Designing a minibinder against an isochorismatase-like protein

The starting design is a 70-residue minibinder that lays three helices against an isochorismatase-like domain-containing protein from Actinomycetes.

Target: MAAEAATGNERRATGDGGPVDPNRWALLTIDVQNDFVRADGPGTIAGTEALLPAMARAAAGFRTAGLPVFHLVRLYLPDGSNAERCRRASIAAGLRLVCPGSDGSQLHPTLAPPGGGVRLDERALLAGATQRVGPREWVLFKPRWGGFYATRLADELRALGVGTVAVVGANFPNCPRTTVYEASERDFDVVVVADAISRIYPRGLAECRDIGARVLDTGELLEALAALTGTAATAWPGG

Starting binder: MARELTLDDLLELEELSQTSPEMRRVQDKFDRALDEILENGGFGDEDALDRAFEDFYEEADEVLRRHRRR

Here is the predicted structure of the unmutated complex.
């Protein structure tokens, strides 16, 4: 019925910020793209490739549970015009990093949905579109560090009734940490999957805990998802 | 080359930073490296950031190994 198509608006309209269901989780993967992950690439983030198995287990767990997965990606125009100020000079001078149309901009195959064949629609993504790549799986372009700034991510998550986001990806001081704080400011509960985010350090984890984020490793995450599936199988609307 | 640190490793290092002079020195060095990067153009200097993290992981792992042998 048409009422189910409008459920997101109904939830927001019922109170101050609307009900957010902490038992409805989504996975956010941050910048798990070939140029950031593969060794000897133009933007390789040391340590990230070694964590791909943990990131993949997290993604598989969410897919098996029927829970949403969002891949947040960077795409740099070659002239540097859409880059963070601290990166503009190097890109304008010729650094080719996650360029539209390149293999480097694509999701690392380990994170791609089963069956392969996913190619980013970079033009649509750069224009702000959400790209669906699986039954409950999407890609969004993020123009800066955080997954929420100037994106539709918050609207998409709320439309799905999501109250908790789990974060994996690269690399903690930058895009993942920014995303954790942005999600917290928007009243999402946040799970930091500590063995699936590169360049984590003790002070950074402590700071995330100080704002109320849960810190889990991948094994603990999968146990939590199993518990939600048992509860969620009776509580998920439409499920 | 520095190995990846587990969640248990990170939690132990957090605790050691409060009780171990060796770990405090590692942490202070890391903090100074980050401060210098910030003063010289911010975290967009990826080579400096790579070096700072590689040094930290290597030195922190050394502290863990020594502590665990006790």
């Amino acid at each position: 019925m048409a009422a189910e198509a409008a459920t997101g608006n109904e939830r927001r309209a019922t109170g101050d910020g609307g009900p957010v269901d902490p038992n409805r989780w989504a996975l956010l993967t941050i910048d798990v793209q070939n140029d950031f992950v593969r060794a000897d690439g133009p933007g390789t983030i040391a340590g990230t490739e070694a964590l791909l198995p943990a990131m993949a287990r997290a993604a598989a767990g969410f897919r098996t549970a029927g829970l949403p997965v969002f891949h947040l990606v960077r795409l740099y125009l070659p002239d540097g015009s859409n880059a963070e100020r601290c990166r503009r000079a190097s890109i304008a001078a010729g650094l080719r990093l996650v360029c539209p149309g390149s293999d480097g901009s694509q999701l690392h195959p380990t994170l791609a949905p089963p069956g392969g064949g996913v190619r980013l629609d970079e033009r649509a993504l750069l224009a702000g579109a959400t790209q669906r790549v699986g039954p409950r799986e999407w890609v969004l372009f993020k123009p800066r560090w955080g997954g929420f700034y100037a994106t539709r991510l918050a609207d998409e998550l709320r439309a799905l009734g999501v109250g908790t986001v789990a974060v994996v990806g690269a690399n903690f001081p930058n895009c993942p940490r920014t995303t954790v704080y942005e999600a917290s400011e928007r009243d999402f509960d946040v799970v930091v999957v500590a063995d699936a985010i590169s360049r984590i350090y003790p002070r950074g984890l402590a700071e995330c805990r100080d704002i109320g984020a849960r810190v889990l490793d991948t094994g603990e995450l999968l146990e939590a998802l199993a518990a939600l599936t048992g509860t969620a199988a009776t509580a998920w609307p439409g499920g | 080359m520095a190995r990846e640190l587990t969640l248990d490793d990170l939690l132990e290092l957090e605790e050691l930073s409060q009780t171990s002079p060796e770990m405090r020195r590692v942490q202070d060095k890391f903090d100074r490296a980050l401060d210098e990067i910030l003063e010289n153009g911010g975290f967009g200097d990826e080579d400096a950031l790579d070096r700072a993290f590689e040094d930290f992981y290597e030195e922190a792992d050394e502290v863990l190994r020594r502590h665990r042998r006790r």

The binder gathers around a target segment running from Arg199 to Arg209. From the binder's first helix, Leu7 rests on the target's Ala194, Val215, Leu216 and Asp217, and Leu10 on Ile200, Tyr201, Pro202 and Leu205. The other helices bring Phe30 and Phe53 against Tyr201, and Phe56 against Pro202. The binder's Glu14, Asp31, Glu46 and Asp50 form salt bridges with the target's Arg209, Arg203, Arg87 and Arg199, respectively.

All structures and binding changes here are computed, with nothing measured in the lab. Each variant is built on and compared with the parent, the best design up to that point.

Phe43Leu presumably leaves the binder on par with the parent. In a binder loop, Phe43 only grazes the target's Asn174, whereas leucine settles against Pro173 and Asn174 and forms a backbone hydrogen bond to the latter. The extra contact brings no evident benefit, and phenylalanine stays.

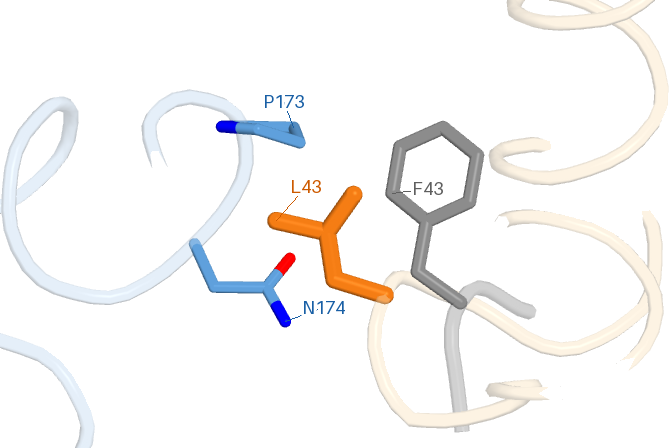
Phe43Leu beside the target's Pro173 and Asn174, with the old side chain gray, the new one orange and target residues blue. Each close-up shows one of several predicted models, with close polar atoms joined by dashes; a bond that most other predictions lack is treated as absent in the text.

With Leu11Phe, the binder is expected to grip the target more loosely than the parent does. Either side chain merely brushes the target's Arg209 from the first helix, so the contacts do not explain the loss. Leucine is kept.

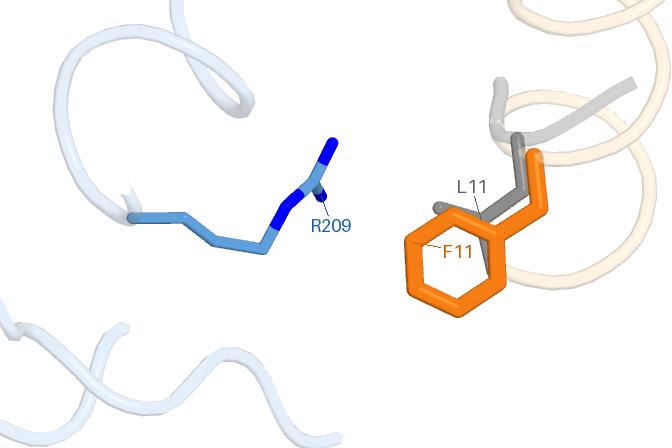
Leu11Phe near the target's Arg209.

Leu11Gln/Glu14Gln produces essentially unaltered binding in the model. Gln11 skims the target's Arg209 as leucine did, while neutral Gln14 gives up the salt bridge to it. Elsewhere, the binder's Leu7 and Leu10 lose some packing, but Leu34 reaches Tyr201, Asp35 pairs with Arg203 and Phe43 meets Trp145. These gains may offset the losses, and neither substitution is retained.

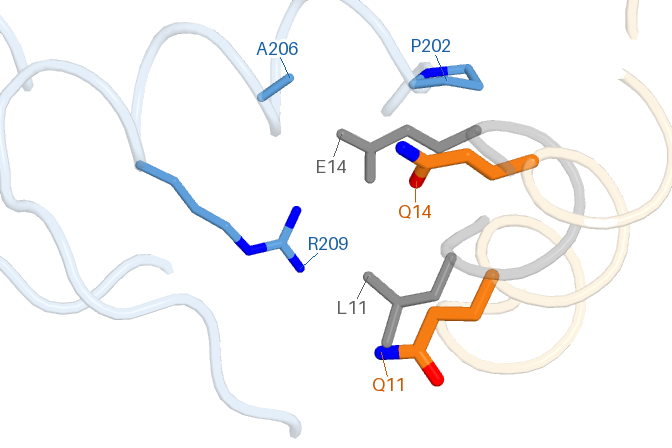
Leu11Gln/Glu14Gln with the target's Pro202, Ala206 and Arg209.

A binder carrying Phe43Tyr is predicted to bind about as strongly as the parent. Tyrosine comes within reach of the target's Pro173, Asn174, Arg177 and Tyr201, but touches them all only lightly. The added hydroxyl seems to find no firm partner, and the parent stands.

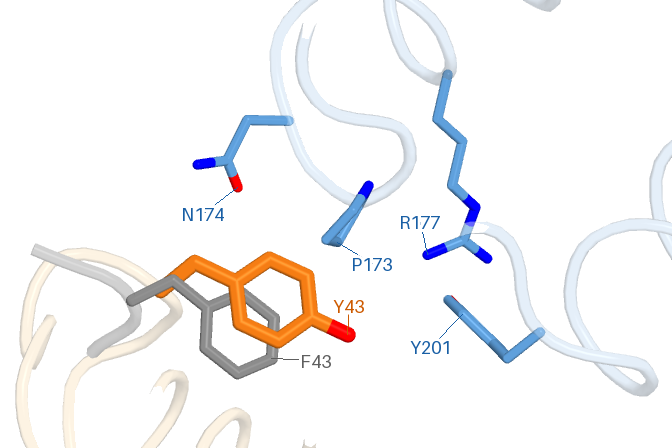
Phe43Tyr among the target's Pro173, Asn174, Arg177 and Tyr201.

Next comes Glu14Ala/Phe53Asp, which greatly diminishes predicted binding. The pair removes both the salt bridge to the target's Arg209 and a third-helix ring that lay on Pro173, Arg199 and Tyr201. A small, charged aspartate is a poor chemical substitute for that ring, but the model cannot place this binder reliably, and the variant alone cannot divide the blame.

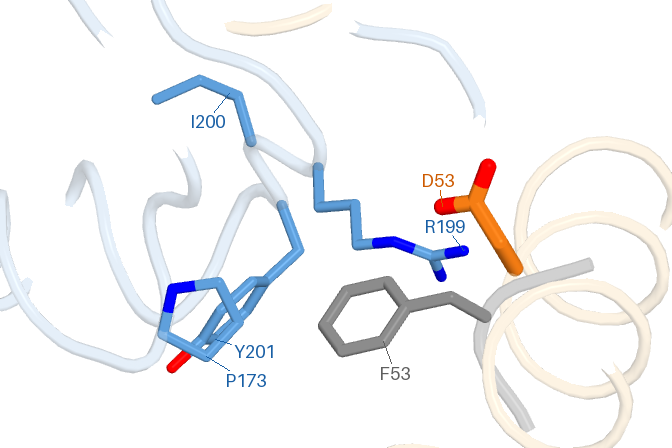
The Phe53Asp substitution with the target's Pro173, Arg199, Ile200 and Tyr201.

Glu14Asp/Phe30Ser presumably makes the binder far inferior to the parent. Aspartate keeps the charge that paired with the target's Arg209 but has less reach, and serine removes a second-helix ring from Tyr201. Either could matter, and again no trustworthy bound structure emerges. Both pairs are discarded.

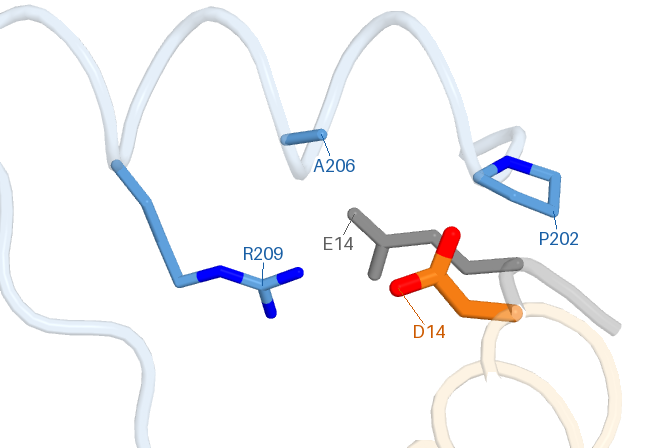
The Glu14Asp substitution with the target's Pro202, Ala206 and Arg209.

Once Glu14Ala is made alone, the binder is expected to hold the target less tightly, and its placement is uncertain. Alanine cannot bridge to the target's Arg209, but glutamine lost that bridge without a net penalty alongside Leu11Gln, so length or polarity may matter as well as charge. The loss is milder than with Glu14Ala/Phe53Asp, suggesting that Phe53Asp did harm of its own. Glu14 stays.

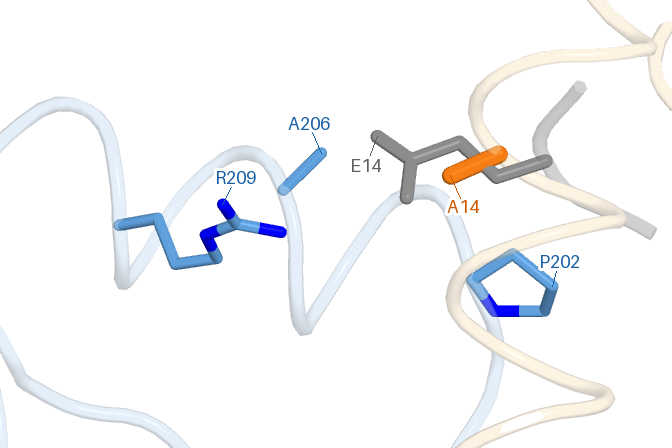
Glu14Ala with the target's Pro202, Ala206 and Arg209.

Leu7Tyr produces much tighter predicted binding. Near the start of the first helix, tyrosine keeps leucine's contacts with the target's Ala194, Val215 and Asp217, leaves Leu216, and adds Asp195, Ile200 and Leu205. A broad ring with a polar tip plausibly suits this mix of greasy and acidic residues.

The surrounding interface shifts too. The binder's Glu14 and Asp31 lose their salt bridges and simply lean on Pro202 and Arg203, Leu10 releases Leu205, and Asp8 sits close to the like-charged Asp217. The new packing apparently outweighs these costs, and this variant becomes the parent.

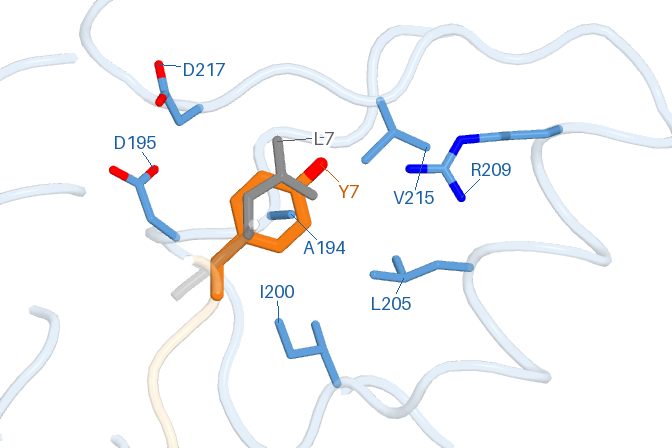
Leu7Tyr with the target's Ala194, Asp195, Ile200, Leu205, Arg209, Val215 and Asp217.

If this parent receives Phe43Leu, it is predicted to bind less strongly. Phe43 now lies against the target's Trp145, Pro173 and Arg177, with a backbone hydrogen bond to Asn174. Leucine preserves all but the Arg177 contact, and the return of the Glu14 salt bridge does not compensate. The same substitution was neutral earlier, perhaps because the ring then had little contact to lose. Phenylalanine remains.

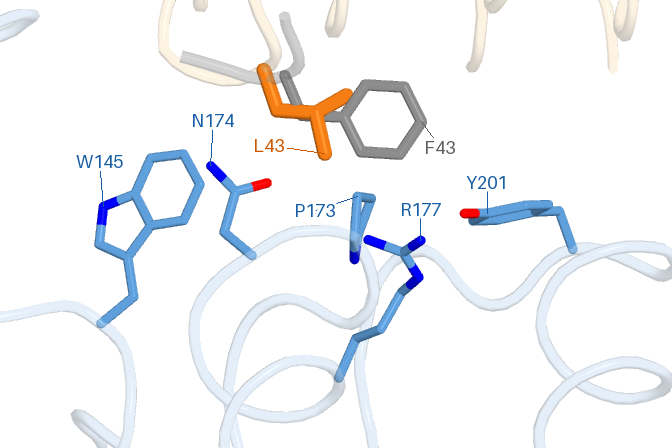
Phe43Leu with the target's Trp145, Pro173, Asn174, Arg177 and Tyr201.

Tyr57Leu sharply reduces modelled binding. This third-helix tyrosine hydrogen-bonded to the backbone of the target's Ile200 in the starting design, though in the parent it only brushes Arg199 and Ile200. Leucine makes no lasting contact, and the binder's Tyr7 lets go of Asp195, Ile200 and Leu205, even as the Glu14 and Asp31 salt bridges return. Tyr57 may help hold the arrangement that Tyr7 needs, and it is kept.

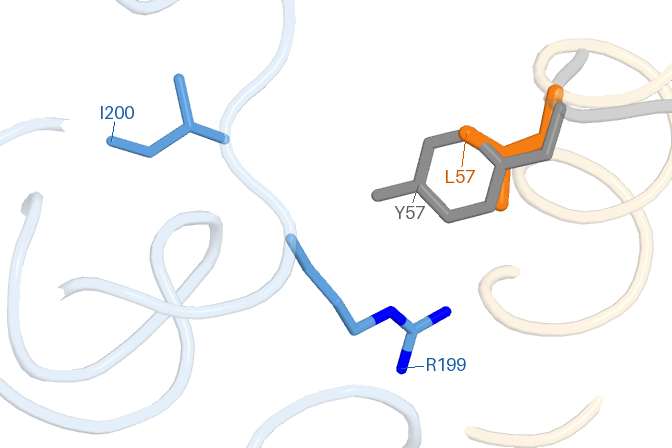
Tyr57Leu beside the target's Arg199 and Ile200.

Leu10Asn presumably makes the binder inferior to the parent. Leucine covers the target's Ile200, Tyr201 and Pro202 from the first helix, while asparagine loses Tyr201. A polar amide is probably a poor match for this largely nonpolar surface, and a new backbone hydrogen bond between the binder's Asp31 and Arg203 does not make up for it. Leu10 stays.

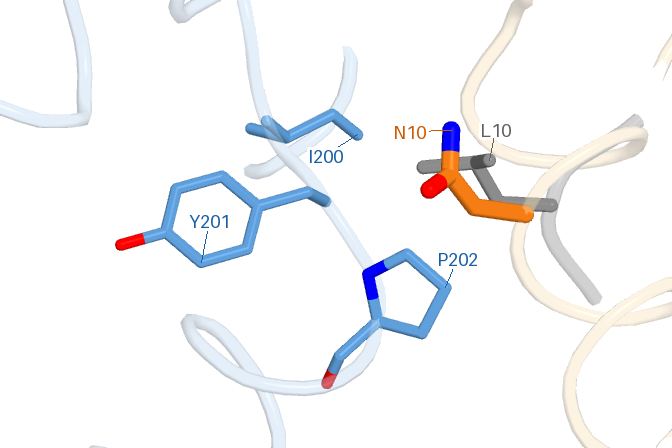
Leu10Asn against the target's Ile200, Tyr201 and Pro202.

After Glu46Asp, the binder is expected to have a looser grip. Both acids form the salt bridge from the third helix to the target's Arg87, but with aspartate the nearby binder residue Phe43 slips off Arg177, while Glu14 regains Arg209. The shorter side chain may keep its bridge at the expense of the neighboring loop's fit. Glutamate is retained.

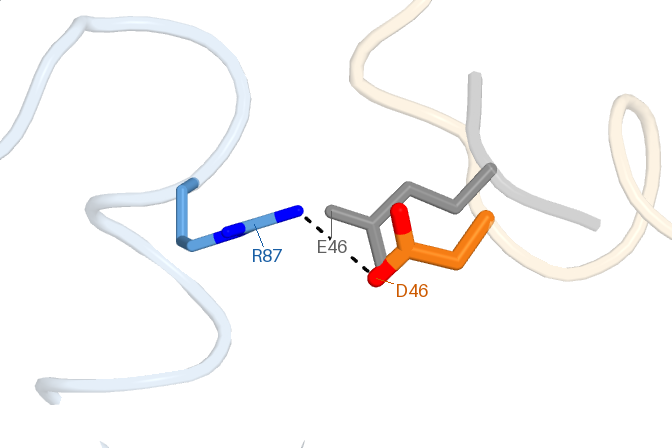
Glu46Asp with the target's Arg87.

Asp31Asn/Asp55Thr yields tighter binding in the model. Asn31, in the second helix, rests on the target's Arg203 as aspartate did, and position 55, in the third, has no persistent target contact before or after. The contacts do not account for the gain. Shedding negative charge from an acidic binder might help, but neither substitution is tested alone. Both pass into the new parent.

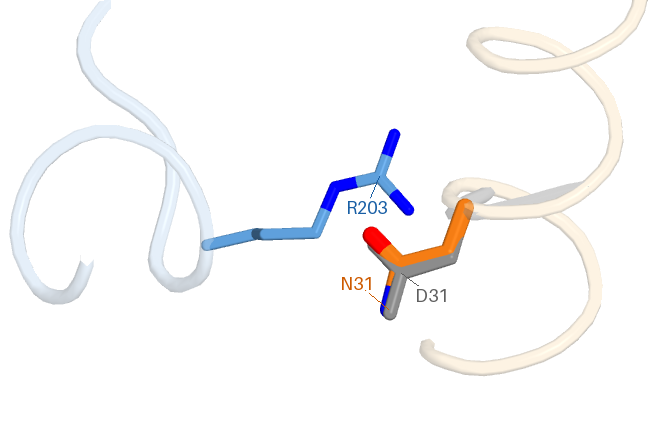
The Asp31Asn substitution beside the target's Arg203.

With Ser17Ile, the binder is predicted to bind far less strongly. Serine makes no regular contact from the first helix, whereas isoleucine reaches the target's Pro202. Meanwhile, the binder's Tyr7 loses Ile200 and Leu205 and Glu4 loses Ala46, although Glu14 and Phe43 pick up contacts. The branched side chain may lever the helix away from more valuable packing, and serine stays.

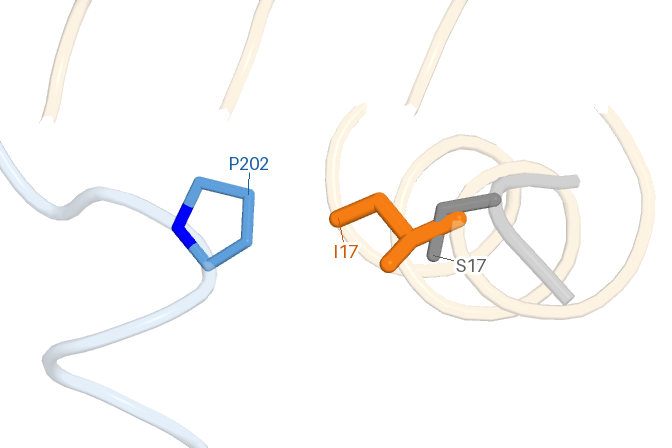
Ser17Ile near the target's Pro202, with the old binder laid onto the new pose.

Glu62Ala leaves computed binding essentially unaffected. Neither side chain engages the target from this spot on the third helix, so removing a negative charge is evidently not enough everywhere. The substitution is not adopted.

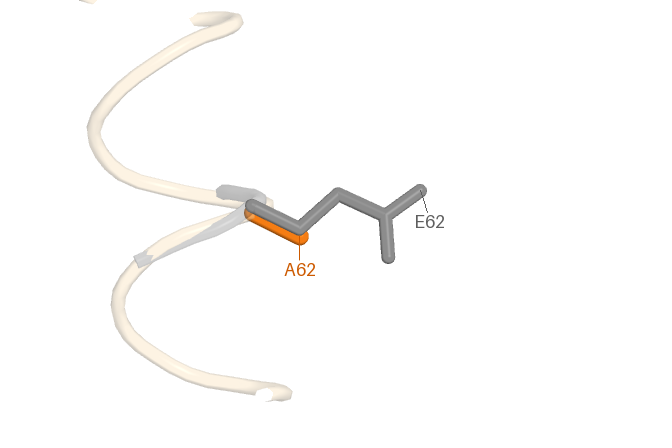
Glu62Ala, with no target residue close enough to be drawn.

Glu14Pro presumably makes the binder far inferior to the parent. Glutamate leans on the target's Pro202, and proline loses that contact. The binder's Leu13 meets Pro202 instead, while Leu10 comes off Tyr201 and Glu4 off Ala46. Proline cannot donate a backbone hydrogen bond and likely distorts the first helix, so Glu14 is kept.

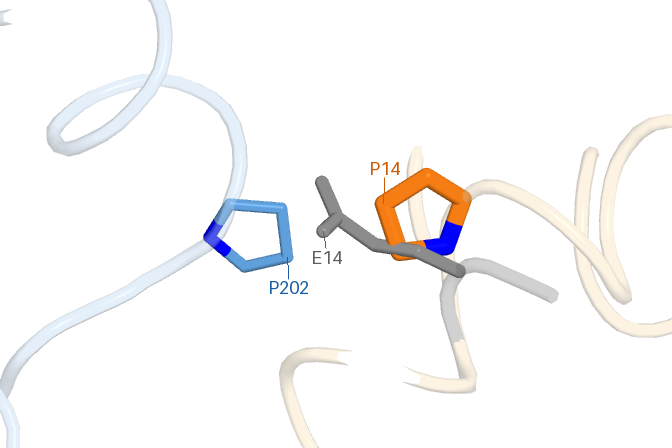
Glu14Pro near the target's Pro202.

The best design overall carries Leu7Tyr/Asp31Asn/Asp55Thr. It is predicted to bind far better than the starting design, with a confidently modelled interface.

Final binder: MARELTYDDLLELEELSQTSPEMRRVQDKFNRALDEILENGGFGDEDALDRAFETFYEEADEVLRRHRRR

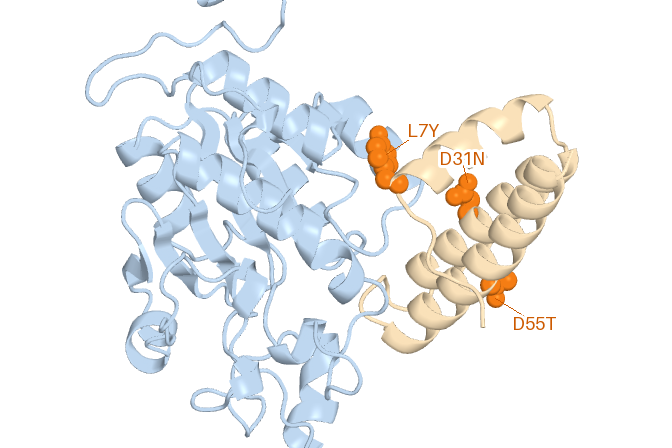
The final complex, with the target pale blue, the binder pale orange and side chains that differ from the start shown as orange spheres.

The predictions favor a binder that covers the target's Ile200, Tyr201 and Pro202 with nonpolar and aromatic side chains. Tyrosine at binder position 7 extends that coverage across Ala194, Leu205 and Val215, apparently supported by Tyr57. Leu10, Phe30, Leu34, Phe53 and Phe56 complete the patch, though only Leu10 among them is varied alone. Once Tyr7 is present, phenylalanine is preferred to leucine at 43, against the target's Pro173 and Arg177.

Around that patch, the favored design meets the target's Arg203, Arg87 and Arg199 with Asp35, Glu46 and Asp50, and carries Asn31 and Thr55 together. Position 14 seems to suit a long polar side chain, and position 17 a small one. The predictions argue against stripping rings from the central patch, putting asparagine at 10, shortening Glu46, adding bulk at 11 or 17, or placing alanine or proline at 14. Restoring the salt bridge to Arg209 never rescues a variant that gives up packing elsewhere.